# Nanobody design against a nuclear transport factor 2 family protein

The starting design was a 121-residue nanobody that sat across a helix of its target, a nuclear transport factor 2 family protein from Bacteroidota.

Target sequence: MNDYNSVFKKHLCFASLMVVSISYQTAAQSQDETLLAQALERFRIAMVQPDSVVLADLASEDLEYVHSSGTVRNKKDFIDEFIKRWTDVTNVTISDQTIRITGDNAIVRHRLVADSKKAGYPPVIDIIVLMVWRKENSRWKMLARQAAKIPGK

Starting nanobody: QVQLVESGGGSVQAGGSLRLSCAASGYTISNDIVAWFRQAPGKGDERVAVIFMDDGSTNYADSVKGRFTISQDNAKNTVYLQMNSLKPEDTALYYCASPSEGPFLGGYANWGQGTQVTVSS

Predicted starting complex, target first:
Amino acid sequence: MNDYNSVFKKHLCFASLMVVSISYQTAAQSQDETLLAQALERFRIAMVQPDSVVLADLASEDLEYVHSSGTVRNKKDFIDEFIKRWTDVTNVTISDQTIRITGDNAIVRHRLVADSKKAGYPPVIDIIVLMVWRKENSRWKMLARQAAKIPGK
Amino acid sequence: QVQLVESGGGSVQAGGSLRLSCAASGYTISNDIVAWFRQAPGKGDERVAVIFMDDGSTNYADSVKGRFTISQDNAKNTVYLQMNSLKPEDTALYYCASPSEGPFLGGYANWGQGTQVTVSS
Repeated sequence: MNDYNSVFKKHLCFASLMVVSISYQTAAQSQDETLLAQALERFRIAMVQPDSVVLADLASEDLEYVHSSGTVRNKKDFIDEFIKRWTDVTNVTISDQTIRITGDNAIVRHRLVADSKKAGYPPVIDIIVLMVWRKENSRWKMLARQAAKIPGK
Repeated sequence: QVQLVESGGGSVQAGGSLRLSCAASGYTISNDIVAWFRQAPGKGDERVAVIFMDDGSTNYADSVKGRFTISQDNAKNTVYLQMNSLKPEDTALYYCASPSEGPFLGGYANWGQGTQVTVSS
């Protein structure tokens, strides 16, 4: 009696948990993509209209931000780069973007094209970017960014 | 499948106000990003306002900051653009846009057809 009911209940609970788990992971990943998309757009805007509060919110304390020149920035220097207009761009356009989310981590790739207002820079910036984002306290934070020049440019 | 329909455009004198609406169907605006763009004659597109649905935060182009306010009404699946202190340079076709449903691909994929705003001197 109890063995049959116990086994049957455990099997049903296990199957129910697996179904709920699978559905939850799918829904959570779709929501995670939407939340990450919003963080990415906030960053795109903040490149053009720098705001230290927004930039600080987008960056992990562990941030490694690597400019296409090879210069490495921590979180503080990342914020300073934009606030002090060391990077001064307009019309930031993102293309060829891919997002892969695994748990609390995401890999983002894209091509970034922007117009530069900075003297001594090419008038058009055209780079490829790899980023790692990590979900921290329910918010996506940029953990790493590597920009690179497109070969032959 | 996603449809965005703008309304509320028209003609006003400088200093006037208009409220634009962007009604969404096939898409739940409370889950994503909605932006207002404008295209003035002979100019490219300008994003004038954006609302982020995850926390309700907003951003405005410098040209409209302090004069325009983006807001949402989730019960009506609608986003608004309140435009105050209108200037002749605000004359443009205004349209709303959202990203695609599914993986974000780095752009706005769904557009409304737009509503004309004309501000006379």

Numbering is sequential along each chain, without an antibody scheme. The binder's CDR2 covered the target helix from Leu35 to Ile45, with help from CDR1 and the framework. CDR3 touched the same helix and reached across to target Gln97 and Ile99. All structures and outcomes here were computed, and no binding was measured.

## 1. Pro103Leu

Binder Pro103, in CDR3, only grazed target Glu33. Pro103Leu was predicted to strengthen the interaction and became the running best. Leucine packed against Glu33, the pose shifted, and binder Asn59 gained a hydrogen bond to target Gln49. Longer reach or a freer backbone may have helped.

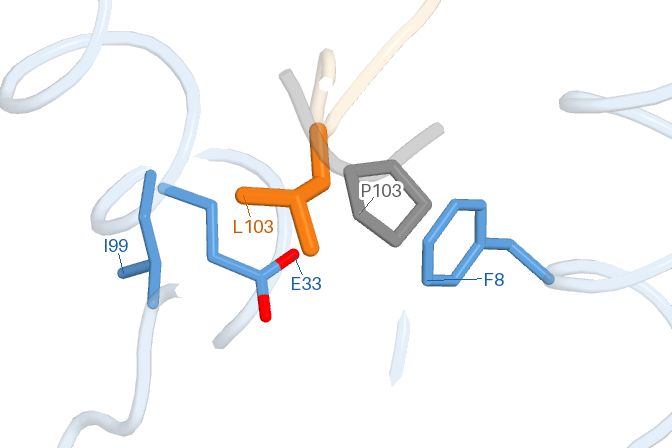
Pro103Leu near target Phe8, Glu33 and Ile99, with the old side chain gray, the new one orange and target residues blue. The close-ups each come from a single predicted structure, whose polar contacts are dashed; a bond that most other predictions lack is treated as absent in the text.

## 2. Asp32Ser and Leu103Phe

Binder Asp32, in CDR1, brushed target Gln38, while Leu103 rested on target Glu33. In this variant, modelled binding was stronger than in the running best, and both mutations were kept. The pose moved, but each position made much the same contact as before, leaving the gain unexplained.

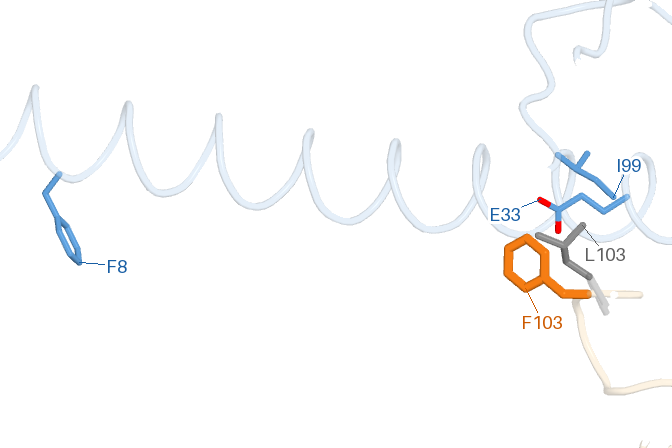
Leu103Phe beside target Phe8, Glu33 and Ile99.

## 3. Asn31Phe

Binder Asn31, in CDR1, lightly touched target Thr34 and Gln38. In predicted binding, Asn31Phe was on par with the running best, and it was not kept. Despite a shifted pose, phenylalanine only skimmed the same residues, suggesting that the ring found little to grip.

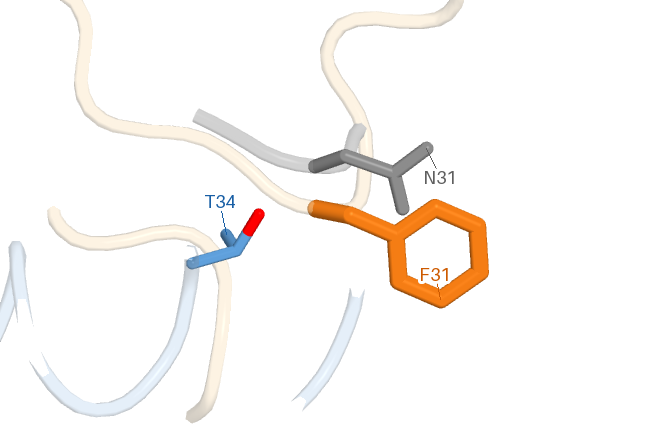
Asn31Phe beside target Thr34.

## 4. Phe104Ile and Tyr108Phe

In CDR3, Phe104 lay against target Ala37, its backbone hydrogen-bonded to target Gln97. Binder Tyr108 both packed against and hydrogen-bonded to target Glu41. The pair greatly weakened the predicted interaction and was dropped. No reliable pose emerged. Phenylalanine lacks the hydroxyl that tyrosine offers a carboxylate, a plausible cause, though neither mutation was tested alone.

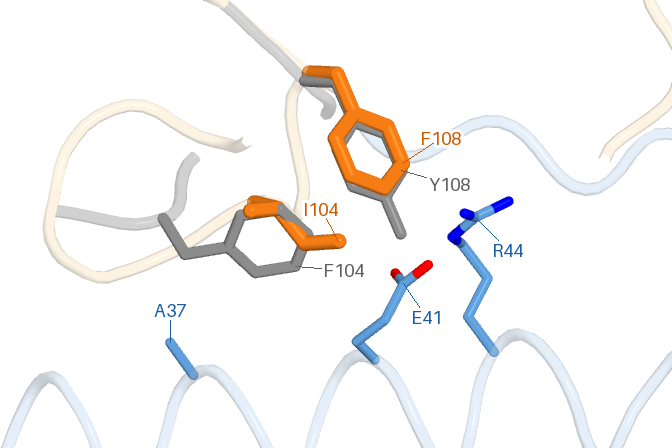
Phe104Ile and Tyr108Phe overlaid on the earlier pose, with target Ala37, Glu41 and Arg44.

## 5. Leu105Pro and Tyr108Phe

Leu105, in CDR3, grazed target Ile94 and Gln97, while binder Tyr108 held target Glu41. This variant's computed binding was far weaker than the running best's, and it was set aside. Its placement was uncertain. Suspicion again fell on the missing hydroxyl, although proline could also have distorted the loop.

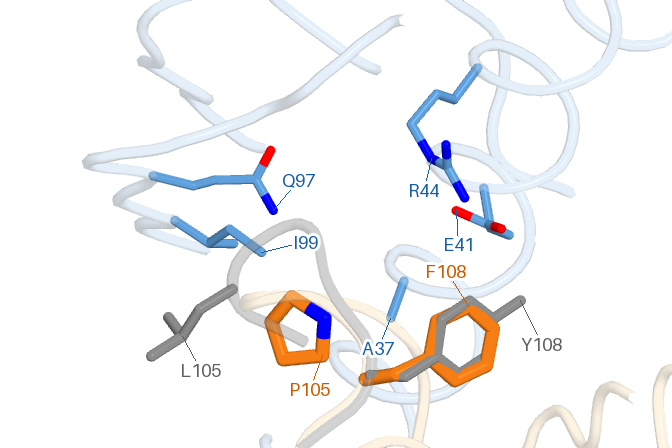
Leu105Pro and Tyr108Phe overlaid on the earlier pose, with target Glu41, Gln97 and Ile99.

## 6. Phe104Asn and Gly106Met

Binder Phe104 contacted target Ala37 and Gln97, and Gly106, also in CDR3, brushed target Ile94 and Gln97. The variant was expected to bind about as well as the running best, which stayed. In a shifted pose, asparagine made no lasting contact, while methionine settled against target Ser95. The gain may have offset the loss.

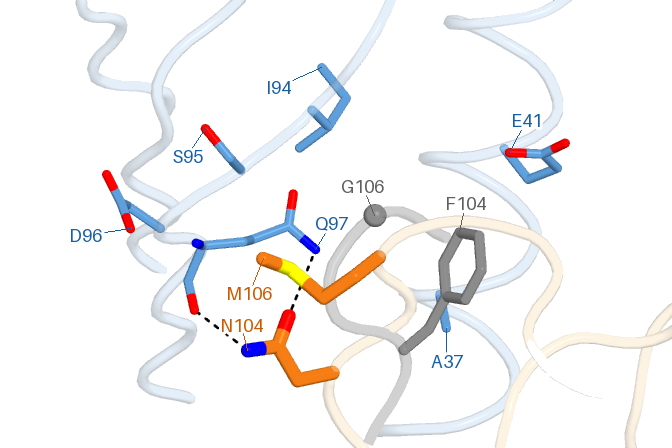
Phe104Asn and Gly106Met with target Ala37, Ile94, Ser95 and Gln97.

## 7. Ser32Asp and Phe52Ile

Binder Ser32 skimmed target Gln38, while Phe52, in CDR2, nestled among target Gln38, Glu41, Arg42 and Ile45. These mutations sharply weakened the modelled interaction and were discarded. No dependable pose was found. Isoleucine probably could not cover the helix as the flat ring had, though the restored charge may have contributed.

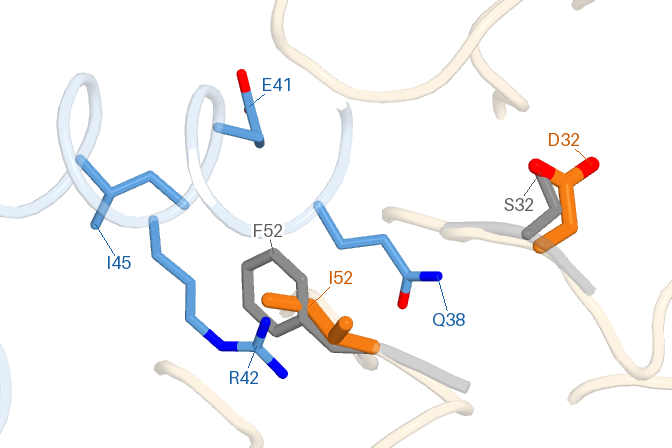
Ser32Asp and Phe52Ile overlaid on the earlier pose, with target Gln38, Glu41, Arg42 and Ile45.

## 8. Asp54Tyr and Gly102Asp

Asp54, in CDR2, formed a salt bridge with target Arg42, packed against target Leu35 and Gln38, and made a backbone hydrogen bond to the latter. Gly102, in CDR3, grazed target Glu33. Predicted binding was far weaker than in the running best, and neither mutation stayed. The pose was unresolved. Losing the salt bridge and placing an acid near Glu33 were both plausible costs.

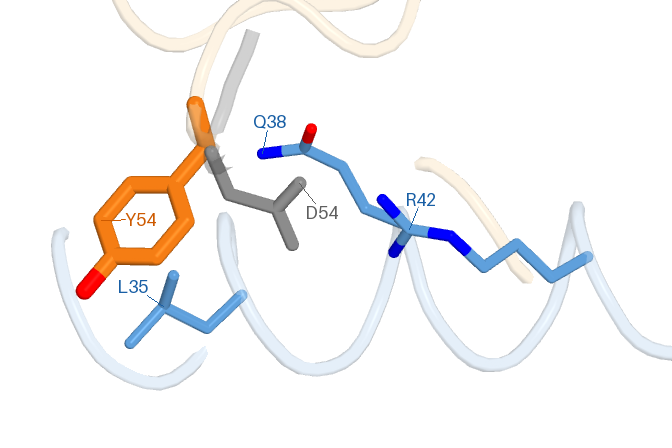
Asp54Tyr overlaid on the earlier pose, with target Leu35, Gln38 and Arg42.

## 9. Phe103Asp and Tyr108Phe

Binder Phe103 leaned on target Glu33, and binder Tyr108 hydrogen-bonded to target Glu41. In computed binding, the variant was far inferior to the running best and was dropped. It could not be placed reliably. Aspartate may have repelled Glu33, compounding the loss of the hydroxyl.

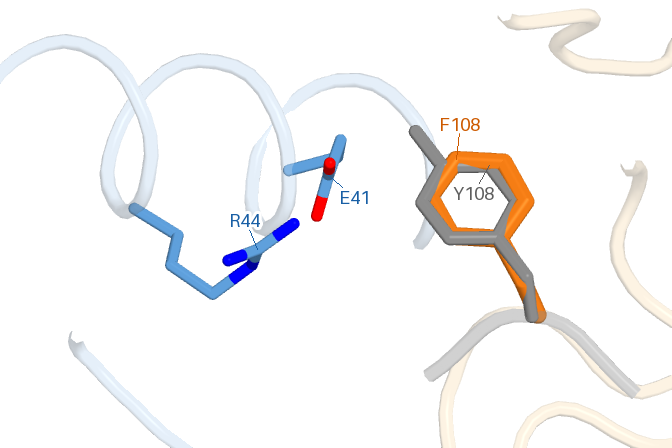
Tyr108Phe overlaid on the earlier pose, with target Glu41 and Arg44.

## 10. Phe52Tyr and Gly106Ala

Binder Phe52 covered the target helix from Gln38 to Ile45, while binder Gly106 just reached target Ile94 and Gln97. The pair was predicted to weaken the interaction severely and was not kept. No clear pose resulted. The added hydroxyl may have crowded a snug site, but an effect of alanine could not be excluded.

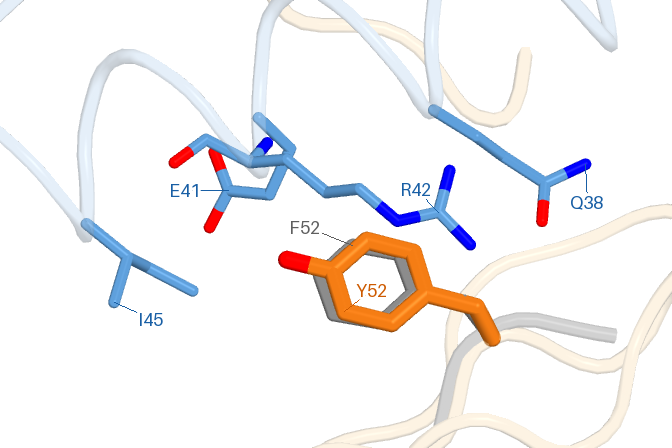
Phe52Tyr overlaid on the earlier pose, with target Gln38, Glu41, Arg42 and Ile45.

## 11. Ile33Val

Binder Ile33, in CDR1, packed against target Gln38 and Glu41. In the Ile33Val variant, modelled binding was weaker than in the running best, so isoleucine stayed. Valine kept the Gln38 contact but lost Glu41, probably because, with one carbon fewer, it could not span both.

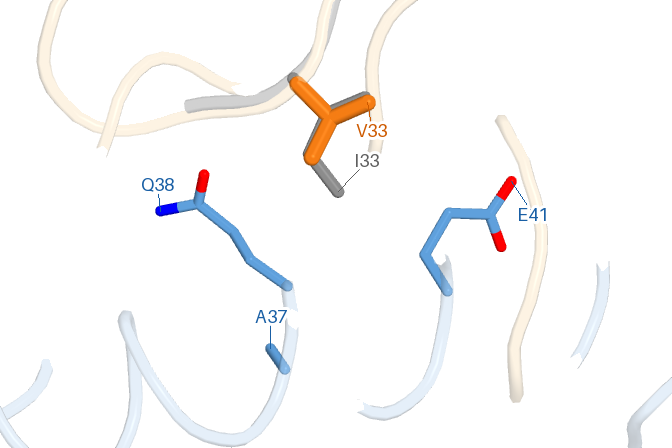
Ile33Val with target Ala37, Gln38 and Glu41.

## 12. Phe52Gln and Asp55Tyr

In CDR2, Phe52 sat on the target helix, and Asp55 formed salt bridges with target Arg42 and Arg139. Expected binding fell far below that of the running best, and the pair was discarded. The binder had no trustworthy placement. Losing either the aromatic packing or the charge pairing could have been responsible.

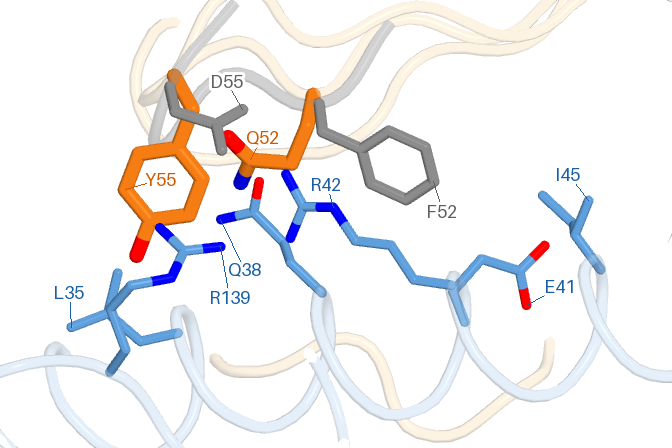
Phe52Gln and Asp55Tyr overlaid on the earlier pose, with target Gln38, Arg42, Ile45 and Arg139.

## 13. Gly102Ala and Phe103Asp

Binder Gly102 brushed target Glu33, and binder Phe103 packed against it. Together, the mutations greatly weakened the computed interaction and were dropped. The pose was uncertain. Repulsion between aspartate and Glu33 would fit both this result and trial 9, although the loop may also have needed glycine's flexibility at 102.

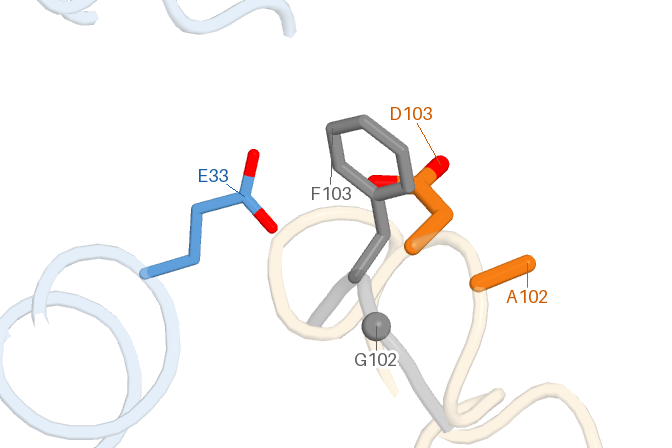
Gly102Ala and Phe103Asp beside target Glu33.

## 14. Leu105Ile and Gly106Pro

Binder Leu105 and Gly106 each made glancing contact with target Ile94 and Gln97. This variant's predicted binding was stronger, and it became the running best. As the pose shifted, proline packed against both target residues, while isoleucine had no consistent partner. The proline ring may have added surface and stiffened the loop, but its contribution was not isolated.

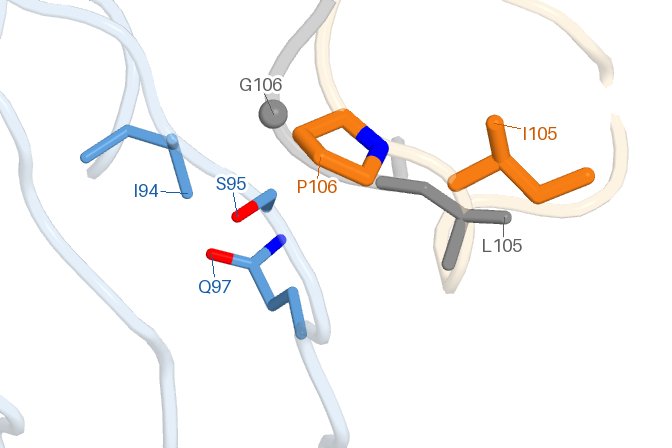
Leu105Ile and Gly106Pro with target Ile94, Ser95 and Gln97.

## 15. Phe103Pro

Binder Phe103 now lay against target Glu33, Ala37 and Ile99. In modelled binding, Phe103Pro was far inferior to the running best and was set aside. No reliable pose remained. As trial 1 had suggested, proline may have constrained the backbone unfavorably here.

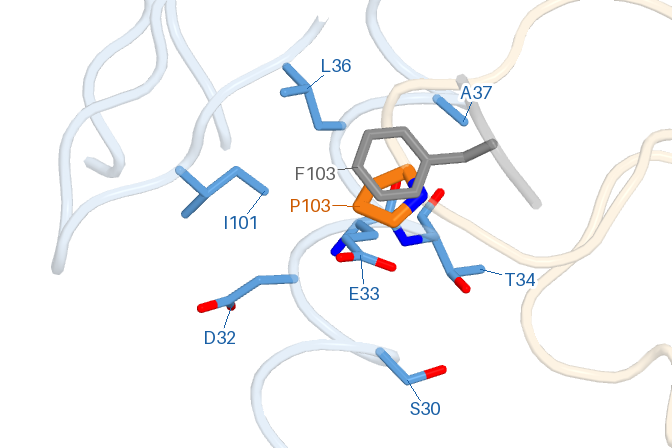
Phe103Pro overlaid on the earlier pose, with target Glu33, Ala37 and Ile101.

## 16. Met53Leu

Met53, in CDR2, made a backbone hydrogen bond to target Gln38. Met53Leu weakened the predicted interaction drastically and was not kept. The variant could not be placed with confidence. The contacts did not explain this, since leucine offers the same backbone groups; its branched side chain perhaps disturbed the loop.

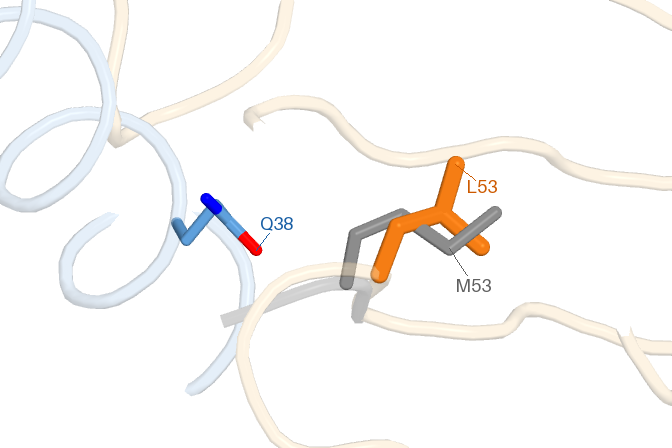
Met53Leu overlaid on the earlier pose, with target Gln38.

## 17. Asn31Tyr and Asp54Arg

Binder Asn31 skimmed target Thr34 and Gln38, while binder Asp54 touched target Leu35 and Gln38 and paired with Arg42. Computed binding was far weaker than in the running best, and both mutations were dropped. The pose was unresolved. Since position 31 had tolerated a ring, the likelier cause was a positive charge facing target Arg42.

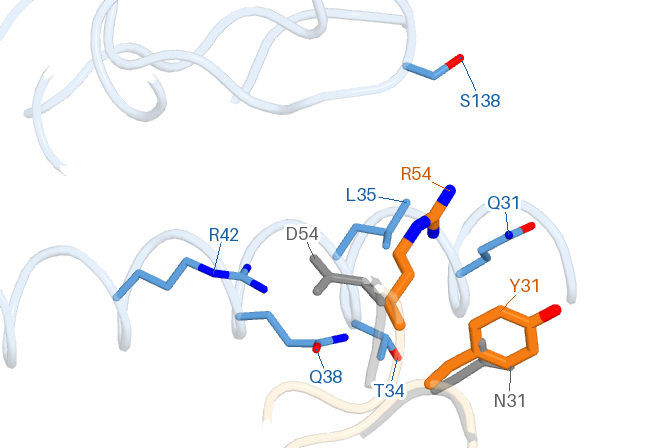
Asn31Tyr and Asp54Arg overlaid on the earlier pose, with target Thr34, Leu35, Gln38 and Arg42.

## 18. Phe103Gly and Phe104Leu

Binder Phe103 rested on target Glu33, Ala37 and Ile99, and binder Phe104 on Ile99 alone. In predicted binding, the variant was superior to the running best and replaced it. Glycine only grazed Ala37, while leucine packed against Glu33 and Ile99. A more flexible backbone may have let leucine take over some of the lost packing.

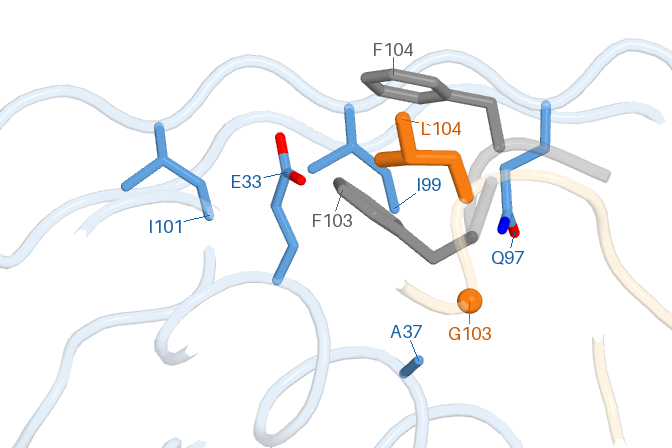
Phe103Gly and Phe104Leu with target Glu33, Ala37, Gln97 and Ile99.

## The final design

The overall best came from trial 18 and was predicted to bind far better than the start, with a confidently modelled interface. It carried Asp32Ser, Pro103Gly, Phe104Leu, Leu105Ile and Gly106Pro.

Final nanobody: QVQLVESGGGSVQAGGSLRLSCAASGYTISNSIVAWFRQAPGKGDERVAVIFMDDGSTNYADSVKGRFTISQDNAKNTVYLQMNSLKPEDTALYYCASPSEGGLIPGYANWGQGTQVTVSS

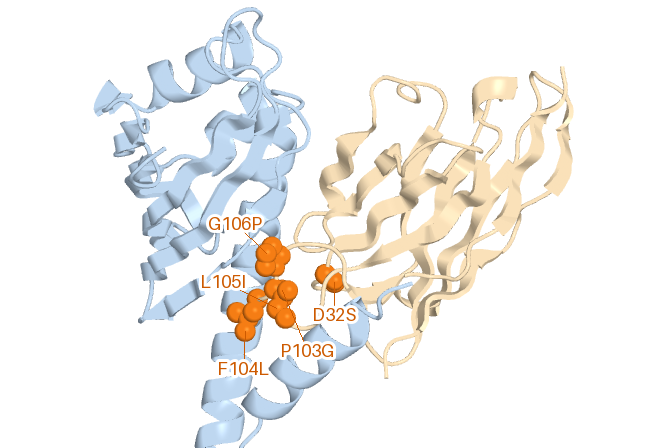
The final complex, with the target pale blue, the binder pale orange and side chains that differ from the start as orange spheres.

## What this target wants from a binder

The predictions favored preserving the grip on the target helix: binder Ile33 and Phe52 for hydrophobic packing, Asp54 and Asp55 as acids facing target Arg42 (the latter also reaching Arg139), and binder Tyr108 with its hydroxyl on target Glu41. They also favored keeping binder Met53. CDR3 had room for change, and did best with flexible Gly103, nonpolar Leu104 against target Glu33 and Ile99, and binder Pro106 against target Ile94 and Gln97.

Single mutations argued against valine at binder position 33, leucine at 53 and proline at 103. Paired mutations argued, less conclusively, against replacing binder Phe52, Asp54, Asp55, Gly102 or Tyr108, and against placing an acid beside target Glu33.